# Side-chain changes in a nanobody facing an archaeal KaiC-like domain

The most distinctive residue of this site is a glutamine one place from the start of the target chain. It lies on a strand, and its backbone and side chain are both within reach of a binder. The target is the KaiC-like domain-containing protein from Candidatus Woesearchaeota archaeon; the binder is a nanobody, a single antibody domain that makes contact mainly through three loops, CDR1 to CDR3. All structures and outcomes here are computed: no nanobody described was made or tested, and every binding effect is a prediction.

Target sequence: MQDIVLPKKNEDQLLAKAKELGSEPMFAYSICDWTPGSGLHIAASKPKELDSVRKKAKQAAFVVASSTDEKTIRMIMDAKWIKYFTNIETSTGSDHSHYRRSNFNQVLAKLAKDTSKTYLVDFSHILKIEGKKRKLLLGRIAQNIKICKKYKVPVGIATFATDPYELRNPSDLKAFLRTLKAGKIA

Starting nanobody: QVQLQESGGGLVQPGGSLRLSCAASGLTVSTYAMGWFRQAPGKEREFVAMISPRSGSTDYADSVKGRFTISRDNGKNTVYLQMDSLKPEDTAVYYCAAGGNIVLLNPRDFPVFSWGQGTQVTVSS

Backbone model:
């Protein structure tokens, strides 16, 4: 089972730990550290940041993108050159009585399906958020999983680890993902 | 640019053999899950075989187990599908695929980054 991992000049350490866990990393890099033929990881807060890498992204093995900006999220969903999206939820603000403010909806799900995207839960991001903020984030992620399932957008999980201690074995990741699907959020 | 180029398809009699090749450029075949899919006329594209990155662990559709062998030559950046004991039911366009075998809620949703153009395999007497 493969995992998306974000090395910080520690590829050998990440590979050694991943081997112990039965995990096979796919490395992704920010544009500054990226080389052609590897994965490209784009964290964009506005549309121009996505546009500026579009031409180079054609040389990426795959592209994973994240944003909490509404316009940028829509651009991600329209972009045929982006395979994975993650971290579109915020951990702040309030939800509605019957619907969470999760930055995702039917319109975006249909776009993601039409452009063959896969939604990924970022495990390391969840680990780094605690208390009330984590609870809010997990609820929004669970809602987005439900929307993805309804509109047949594939749902997965990766560690996005930068540190060997953030890596997990595939069985533990799958168990966590199933817990989020079931809506069992503490 | 990432490209996958298949070759080795053709016409063969039942019981015969073919070897398909998939030459990759713009990515390293040992870094990603590499696989073969096929599509018969009027049918959906179906999984045939996969080879895992690094470890080289293989997986096959039940319909081809024991007859087909996927392999990889890292020096040539090429993936192969050896097809033995071919049957008329194996007639299809065969596609090379590169993807991530990521932990998914539904394992059938295997995400492919890149498809080849396809090569025709025809098994008939």
């Amino acid at each position: 089972m493969q995992d998306i991992v974000l090395p910080k000049k520690n590829e050998d350490q990440l590979l050694a730990k991943a081997k112990e866990l039965g995990s096979e990393p796919m490395f992704a890099y920010s544009i500054c550290d990226w080389t052609p033929g590897s994965g490209l990881h784009i964290a964009a807060s506005k549309p121009k940041e996505l546009d500026s890498v579009r031409k180079k992204a054609k040389q990426a093995a795959f592209v994973v993108a994240s944003s909490t900006d509404e316009k940028t999220i829509r651009m991600i969903m329209d972009a045929k050159w982006i395979k994975y999206f993650t971290n579109i939820e915020t951990s702040t603000g309030s939800d509605h009585s019957h619907y969470r403010r999760s930055n995702f909806n039917q319109v975006l799900a249909k776009l993601a399906k039409d452009t063959s995207k896969t939604y990924l839960v970022d495990f390391s991001h969840i680990l780094k958020i605690e208390g009330k903020k984590r609870k809010l984030l997990l609820g929004r992620i669970a809602q987005n999983i439900k929307i993805c399932k309804k509109y047949k957008v594939p749902v997965g999980i990766a560690t996005f680890a930068t540190d060997p201690y953030e890596l997990r074995n595939p069985s533990d990741l799958k168990a966590f993902l199933r817990t989020l699907k079931a809506g069992k959020i503490a | 640019q990432v490209q996958l180029q298949e070759s080795g398809g053709g016409l063969v009699q039942p019981g015969g053999s073919l070897r398909l090749s998939c030459a990759a450029s713009g990515l390293t075949v040992s870094t990603y899950a590499m696989g073969w899919f096929r599509q018969a006329p009027g049918k959906e594209r179906e999984f045939v075989a996969m080879i895992s990155p690094r470890s080289g662990s293989t997986d096959y559709a039940d319909s081809v187990k024991g007859r087909f062998t996927i392999s990889r030559d890292n020096g040539k950046n090429t993936v192969y599908l050896q097809m033995d004991s071919l049957k008329p039911e194996d007639t299809a366009v065969y596609y090379c695929a590169a993807g991530g075998n990521i932990v998914l809620l539904n394992p059938r949703d295997f995400p492919v980054f890149s498809w080849g153009q396809g090569t025709q395999v025809t098994v008939s007497s």

Numbering is sequential along each chain shown. The glutamine is Q2. Near it lie a greasy patch (M26, A61, F62), the loop residues K83 and Y84, and a helix carrying L173, K174, L177 and K181. The starting nanobody is the first baseline, and each step is compared with the baseline of the moment.

## CDR3 and the greasy patch

Step 1 combines G100→S, L104→E and F113→V, all in CDR3. In the baseline, G100 lightly touches the target's Q2, M26 and Y84, L104 grazes T118, V155, G156, K174 and L177, and F113 packs against A61, F62 and K83. The variant ranks far lower, and the baseline stands. Its modelled pose is too uncertain to read new contacts from. Valine's smaller, non-aromatic side chain may cover the patch poorly, but the three changes cannot be separated.

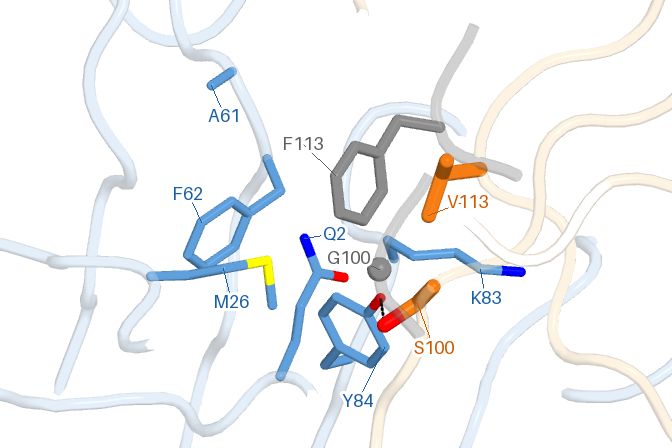
Close-up of F113→V and G100→S, old side chains gray and new ones orange, with target residues Q2, M26, A61, F62, K83 and Y84 in blue. Each close-up shows one of several predicted models, with close polar atoms joined by dashes; the discussion ignores those that don't recur across predictions.

Step 2 joins R54→K in CDR2 to L105→S and F113→S in CDR3. R54 has no steady contact; L105 pairs backbone to backbone with the target's V155 and packs on V155, L177, R178 and K181; F113 covers A61, F62 and K83. This variant is predicted to bind worse and is not kept. The pose shifts: S105 keeps the V155 pairing but packs only on L177, S113 touches nothing steadily, and Y32 loses its hydrogen bond to G37's backbone. Small, polar serine is probably a poor stand-in for phenylalanine on a greasy surface.

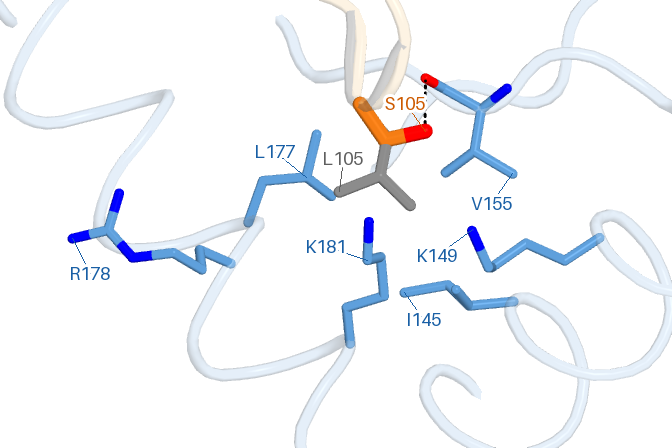
Close-up of L105→S with target residues I145, K149, V155, L177, R178 and K181.

Step 3 brings T31→A in CDR1, with N101→Q and F113→L in CDR3. T31 makes a backbone hydrogen bond to the target's Q2, N101 packs on M1 and bonds with Q2 through its backbone, and F113 sits on the patch. Predicted affinity decreases, so the baseline is unchanged. Q101 keeps every contact of N101, A31 loses the Q2 bond, and L113 only grazes A61, F62 and Y84. Leucine, greasy but without a ring, may cover too little here.

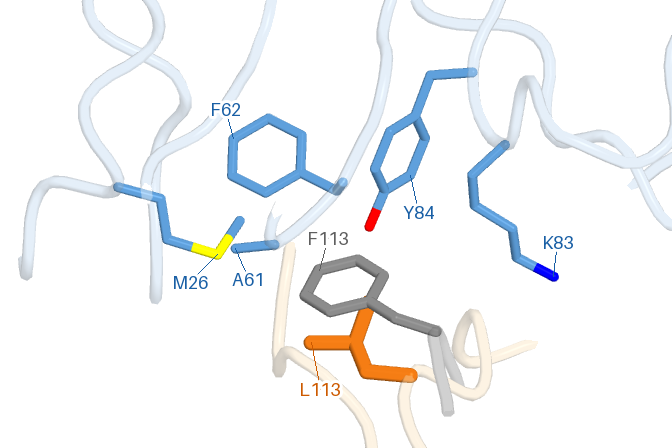
Close-up of F113→L with target residues M26, A61, F62, K83 and Y84.

## CDR1 and CDR2 beside the first strand

Step 4 is a single change, T31→D, at the CDR1 position whose backbone bonds to the target's Q2. The variant ranks higher and becomes the new baseline. D31 keeps that backbone bond, and R54 in CDR2 gains a side-chain hydrogen bond to the backbone of P25. The aspartate side chain itself has no steady contact, so the reason for the gain remains unclear.

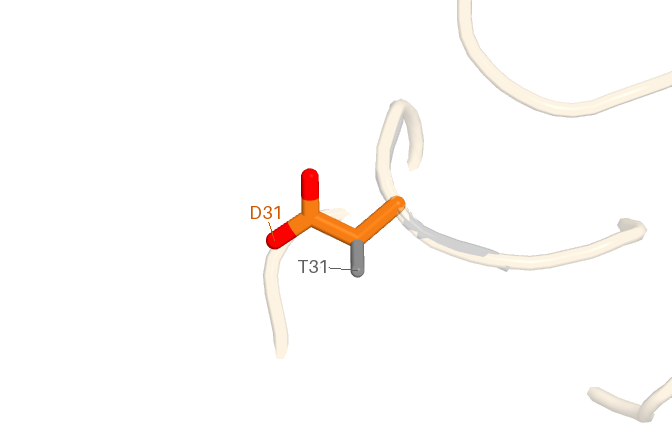
Close-up of T31→D, with no target residue close enough to be drawn.

Step 5 changes Y32→S in CDR1, and P53→N and R54→V in CDR2. Y32 packs on the target's M26, A61 and F62 and bonds to G37's backbone; P53 packs on Q2 and E24; R54 holds P25's backbone. The trio is predicted to destabilize the complex and is dropped. S32 reaches nothing steadily, N53 hydrogen-bonds to E24, and V54 packs on M1. The new contacts probably do not repay the loss of tyrosine's ring from the patch.

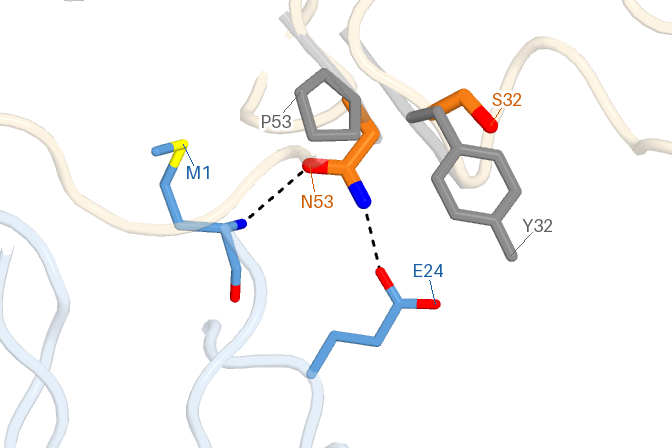
Close-up of Y32→S and P53→N, the old binder laid onto the new pose, with target residues M1 and E24.

Step 6 pairs Y32→N with P53→T, at the same two positions over the target's patch and its Q2 and E24. The variant ranks far lower, leaving the baseline as it was. N32 has no steady contact, T53 only brushes E24, and A33 loses its backbone bond to Q2. Asparagine is likely too small and polar to replace the tyrosine.

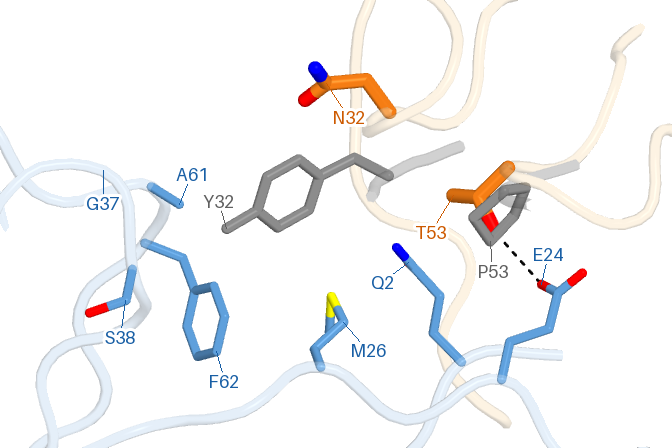
Close-up of Y32→N and P53→T with target residues Q2, E24, M26, G37, S38, A61 and F62.

Step 7 tests Y32→L together with F113→L, replacing both aromatic residues that pack on the target's M26, A61 and F62. It is predicted to bind much worse, and neither change is carried forward. The pose shifts, both leucines lose steady contact, and P53 comes away from Q2 and E24. Greasiness alone appears insufficient; the patch seems to favor aromatic rings.

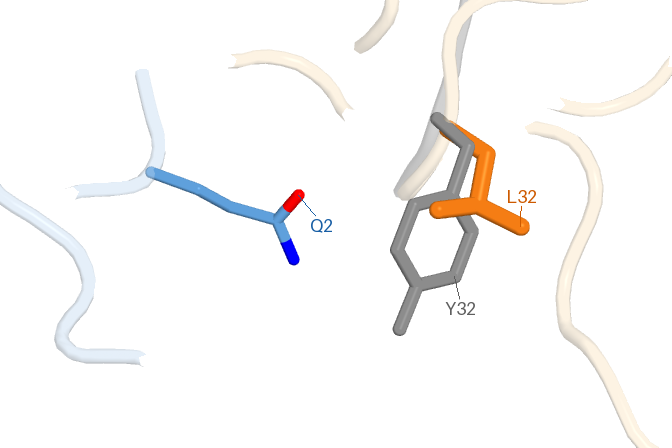
Close-up of Y32→L, the old binder laid onto the new pose, with target residue Q2.

## The later part of CDR3, near K83 and Y84

Step 8 makes three CDR3 changes: P107→W, P111→E and V112→Q. P107 lightly touches the target's K174, P111 packs on Y84, and V112 makes a backbone hydrogen bond to K83. Predicted affinity decreases sharply, and the baseline holds. W107 finds no steady partner, E111 packs on both K83 and Y84, and Q112 keeps its backbone bond. These contacts do not explain so large a fall.

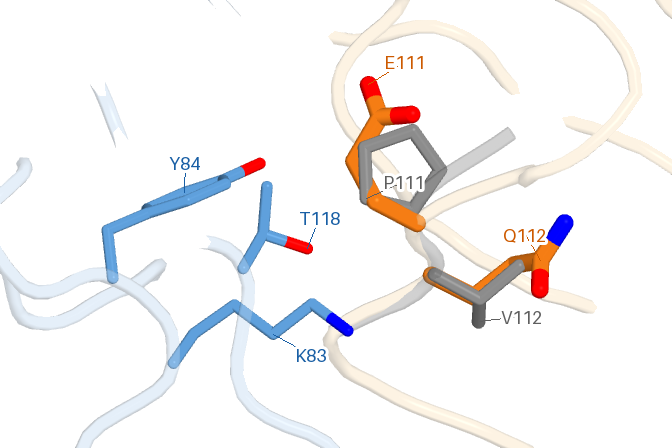
Close-up of P111→E and V112→Q with target residues K83, Y84 and T118.

Step 9 applies D109→Y and P111→R. D109 packs on the target's P154, and P111 again rests on Y84. The variant ranks far lower and is set aside, with no pose dependable enough to show what the new side chains touch. Charges of either sign at 111 have now accompanied large losses, so an uncharged side chain may suit this spot, although other changes were present each time.

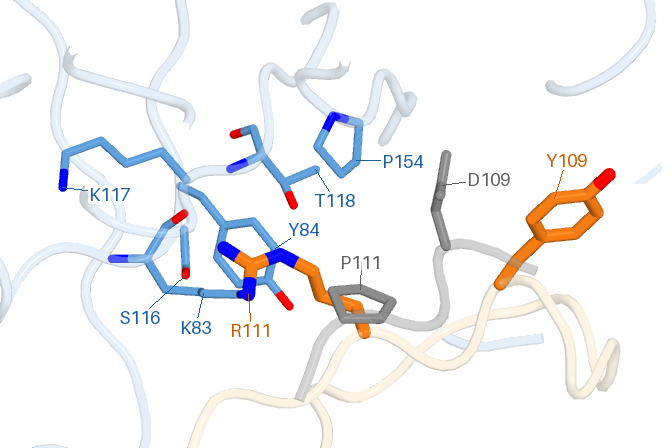
Close-up of P111→R and D109→Y, the variant laid onto the earlier design's pose, with target residues K83, Y84, S116, K117, T118 and P154.

## Around V155 and the lysine-bearing helix

Step 10 combines Y32→F in CDR1 with L105→G and D109→A in CDR3. Y32 covers the target's patch and bonds to G37's backbone, L105 pairs with V155 and packs on K149, V155, L177, R178 and K181, and D109 meets P154. The complex is predicted to be strongly destabilized, so the baseline remains. The new contacts cannot be read with confidence. Phenylalanine keeps the ring but lacks the hydroxyl needed for the G37 bond, which may contribute.

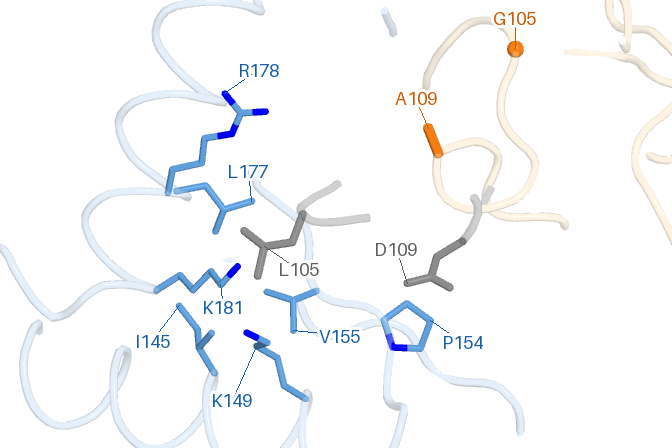
Close-up of L105→G and D109→A, the variant laid onto the earlier design's pose, with target residues I145, K149, P154, V155, L177, R178 and K181.

Step 11 sets P53→I and R54→K in CDR2 alongside L105→R in CDR3. P53 packs on the target's Q2 and E24, R54 bonds to P25's backbone, and L105 lies among K149, R178 and K181. This variant ranks far lower and is not adopted; its pose, too, is unreliable. Arginine's positive charge is probably unwelcome among three positively charged target residues.

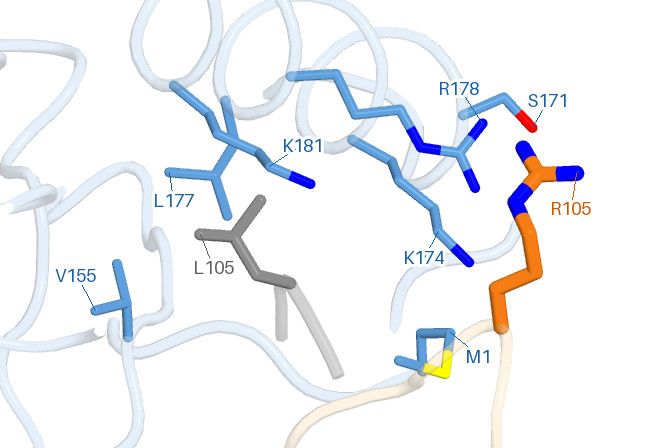
Close-up of L105→R, the variant laid onto the earlier design's pose, with target residues M1, V155, S171, K174, L177, R178 and K181.

## The center of CDR3

Step 12 introduces A33→S in CDR1, with I102→F and R108→K in CDR3. A33 makes a backbone bond to the target's Q2, I102 packs on Q2, Y84 and L120, and R108 has no steady contact. The variant is predicted to bind better and becomes the baseline. S33 adds a second hydrogen bond to Q2, while F102 spreads over Q2, D3, I4, M26, Y84 and L120; K108 still touches nothing steadily. The larger aromatic surface at 102 is a plausible source of the gain, though not an isolated one.

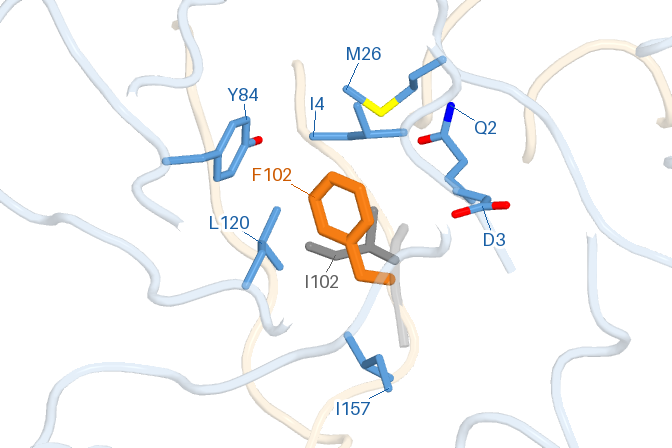
Close-up of I102→F with target residues Q2, D3, I4, M26, Y84, L120 and I157.

Step 13 tries P53→S and F113→Y. P53 packs on the target's Q2 and E24; F113 now covers M26, A61, F62, K83 and Y84. Predicted affinity decreases greatly, and the baseline is retained. S53 hydrogen-bonds to Q2 and E24, while Y113 keeps all its partners except M26. The contacts leave most of the drop unexplained; tyrosine's added polar hydroxyl on a greasy patch may be one cost.

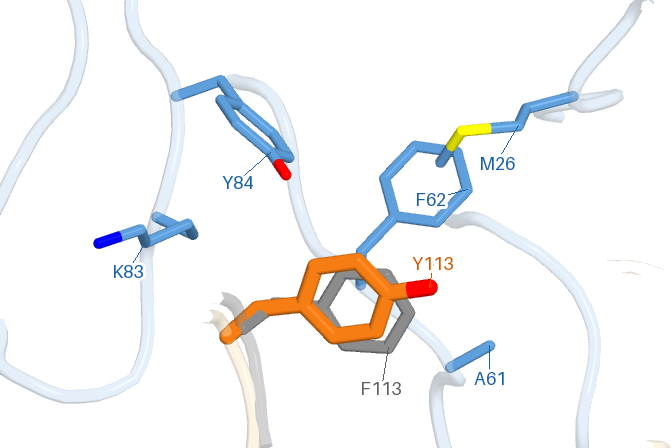
Close-up of F113→Y with target residues M26, A61, F62, K83 and Y84.

Step 14 couples P53→T with V103→Y. P53 has the same two partners, and V103 packs on the target's M1, I157, P170, L173 and K174 while pairing with I157's backbone. The variant ranks lower and goes no further. T53 still packs on Q2 and E24. Y103 keeps the backbone pairing and gains L177 and a hydrogen bond to R178, but loses P170 and L173. Tyrosine may simply be too large to settle where valine does.

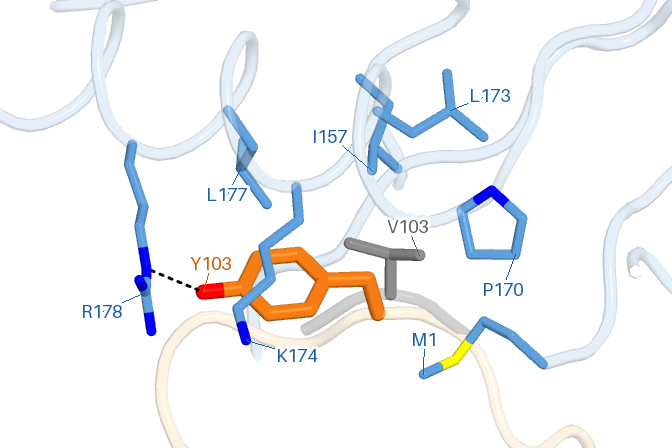
Close-up of V103→Y with target residues M1, I157, P170, L173, K174, L177 and R178.

Step 15 changes N101→F and L105→A. N101 bonds with the target's Q2 through its backbone, and L105 packs on K149, V155, L177 and K181 while pairing with V155. The pair is predicted to stabilize the complex and forms the new baseline. F101 keeps the backbone pairing with Q2, though its ring has no steady contact. A105 keeps the V155 pairing, packs on V155 and K181, and gains a backbone bond to K181. A smaller side chain may suit position 105, but the two effects are not separated.

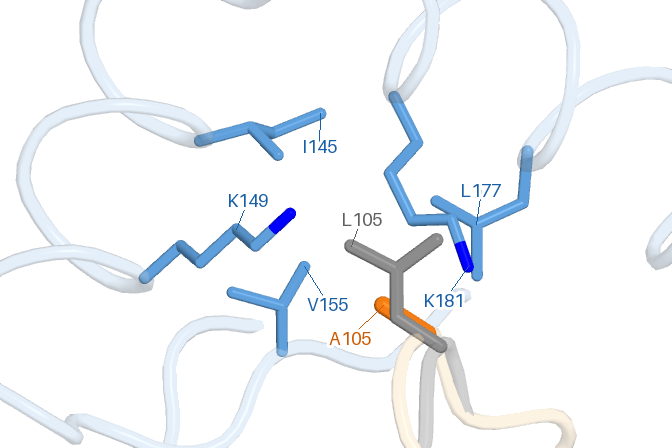
Close-up of L105→A with target residues I145, K149, V155, L177 and K181.

Step 16 makes the changes G100→A and A105→L, the second restoring the original leucine. G100 makes a backbone hydrogen bond to the target's Q2, and A105 has the contacts just described. The variant ranks far lower, and the baseline stays. A100 packs on Q2 and M26 but loses the backbone bond; L105 regains L177 but loses its backbone bond to K181. Even one added methyl group may be too much at 100, though L105 could share the blame.

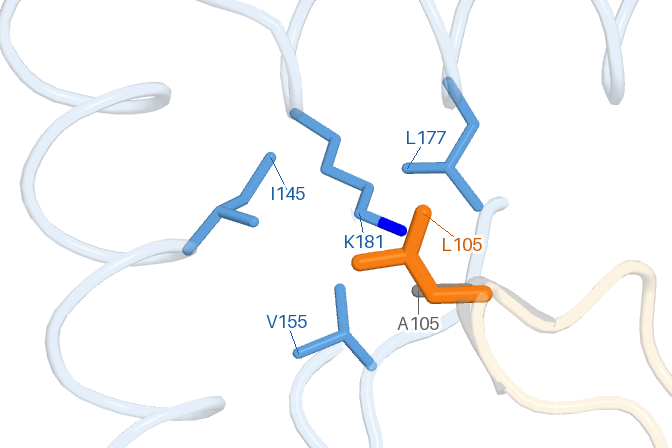
Close-up of A105→L with target residues I145, V155, L177 and K181.

## The complex as a whole

The best design overall is the one from step 15, carrying T31→D, A33→S, I102→F, R108→K, N101→F and L105→A. It ranks far higher than the starting nanobody, and its modelled interface is confident.

Final nanobody: QVQLQESGGGLVQPGGSLRLSCAASGLTVSDYSMGWFRQAPGKEREFVAMISPRSGSTDYADSVKGRFTISRDNGKNTVYLQMDSLKPEDTAVYYCAAGGFFVLANPKDFPVFSWGQGTQVTVSS

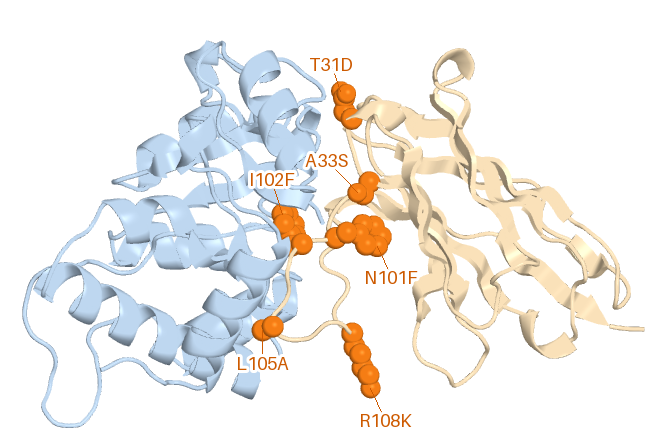
The whole final complex, target pale blue and binder pale orange, with the side chains that differ from the start as orange spheres.

## What this target wants from a binder

The predictions favor aromatic cover over the target's M26, A61 and F62: tyrosine at 32, whose hydroxyl also reaches G37's backbone, and phenylalanine at 113. Every replacement tried at either position ranks lower, though always alongside other changes. Phenylalanine at 102 extends this cover toward I4, Y84 and L120.

Elsewhere, compact side chains do better. Glycine at 100 and valine at 103 are the safer choices, and alanine at 105 belongs to the best design, while arginine there risks repulsion from nearby positive charges. Proline at 53 beside Q2 and E24 outlasts every substitute, even those that gain hydrogen bonds, but none was tested alone. Serine at 33 adds a bond to Q2, and arginine at 54 can hold P25's backbone.

Aspartate at 31 is the only change shown to help by itself, for reasons the contacts do not settle. The predictions advise against charge at 111, and against judging a change by its number of contacts alone: several variants keep or gain contacts and still rank lower.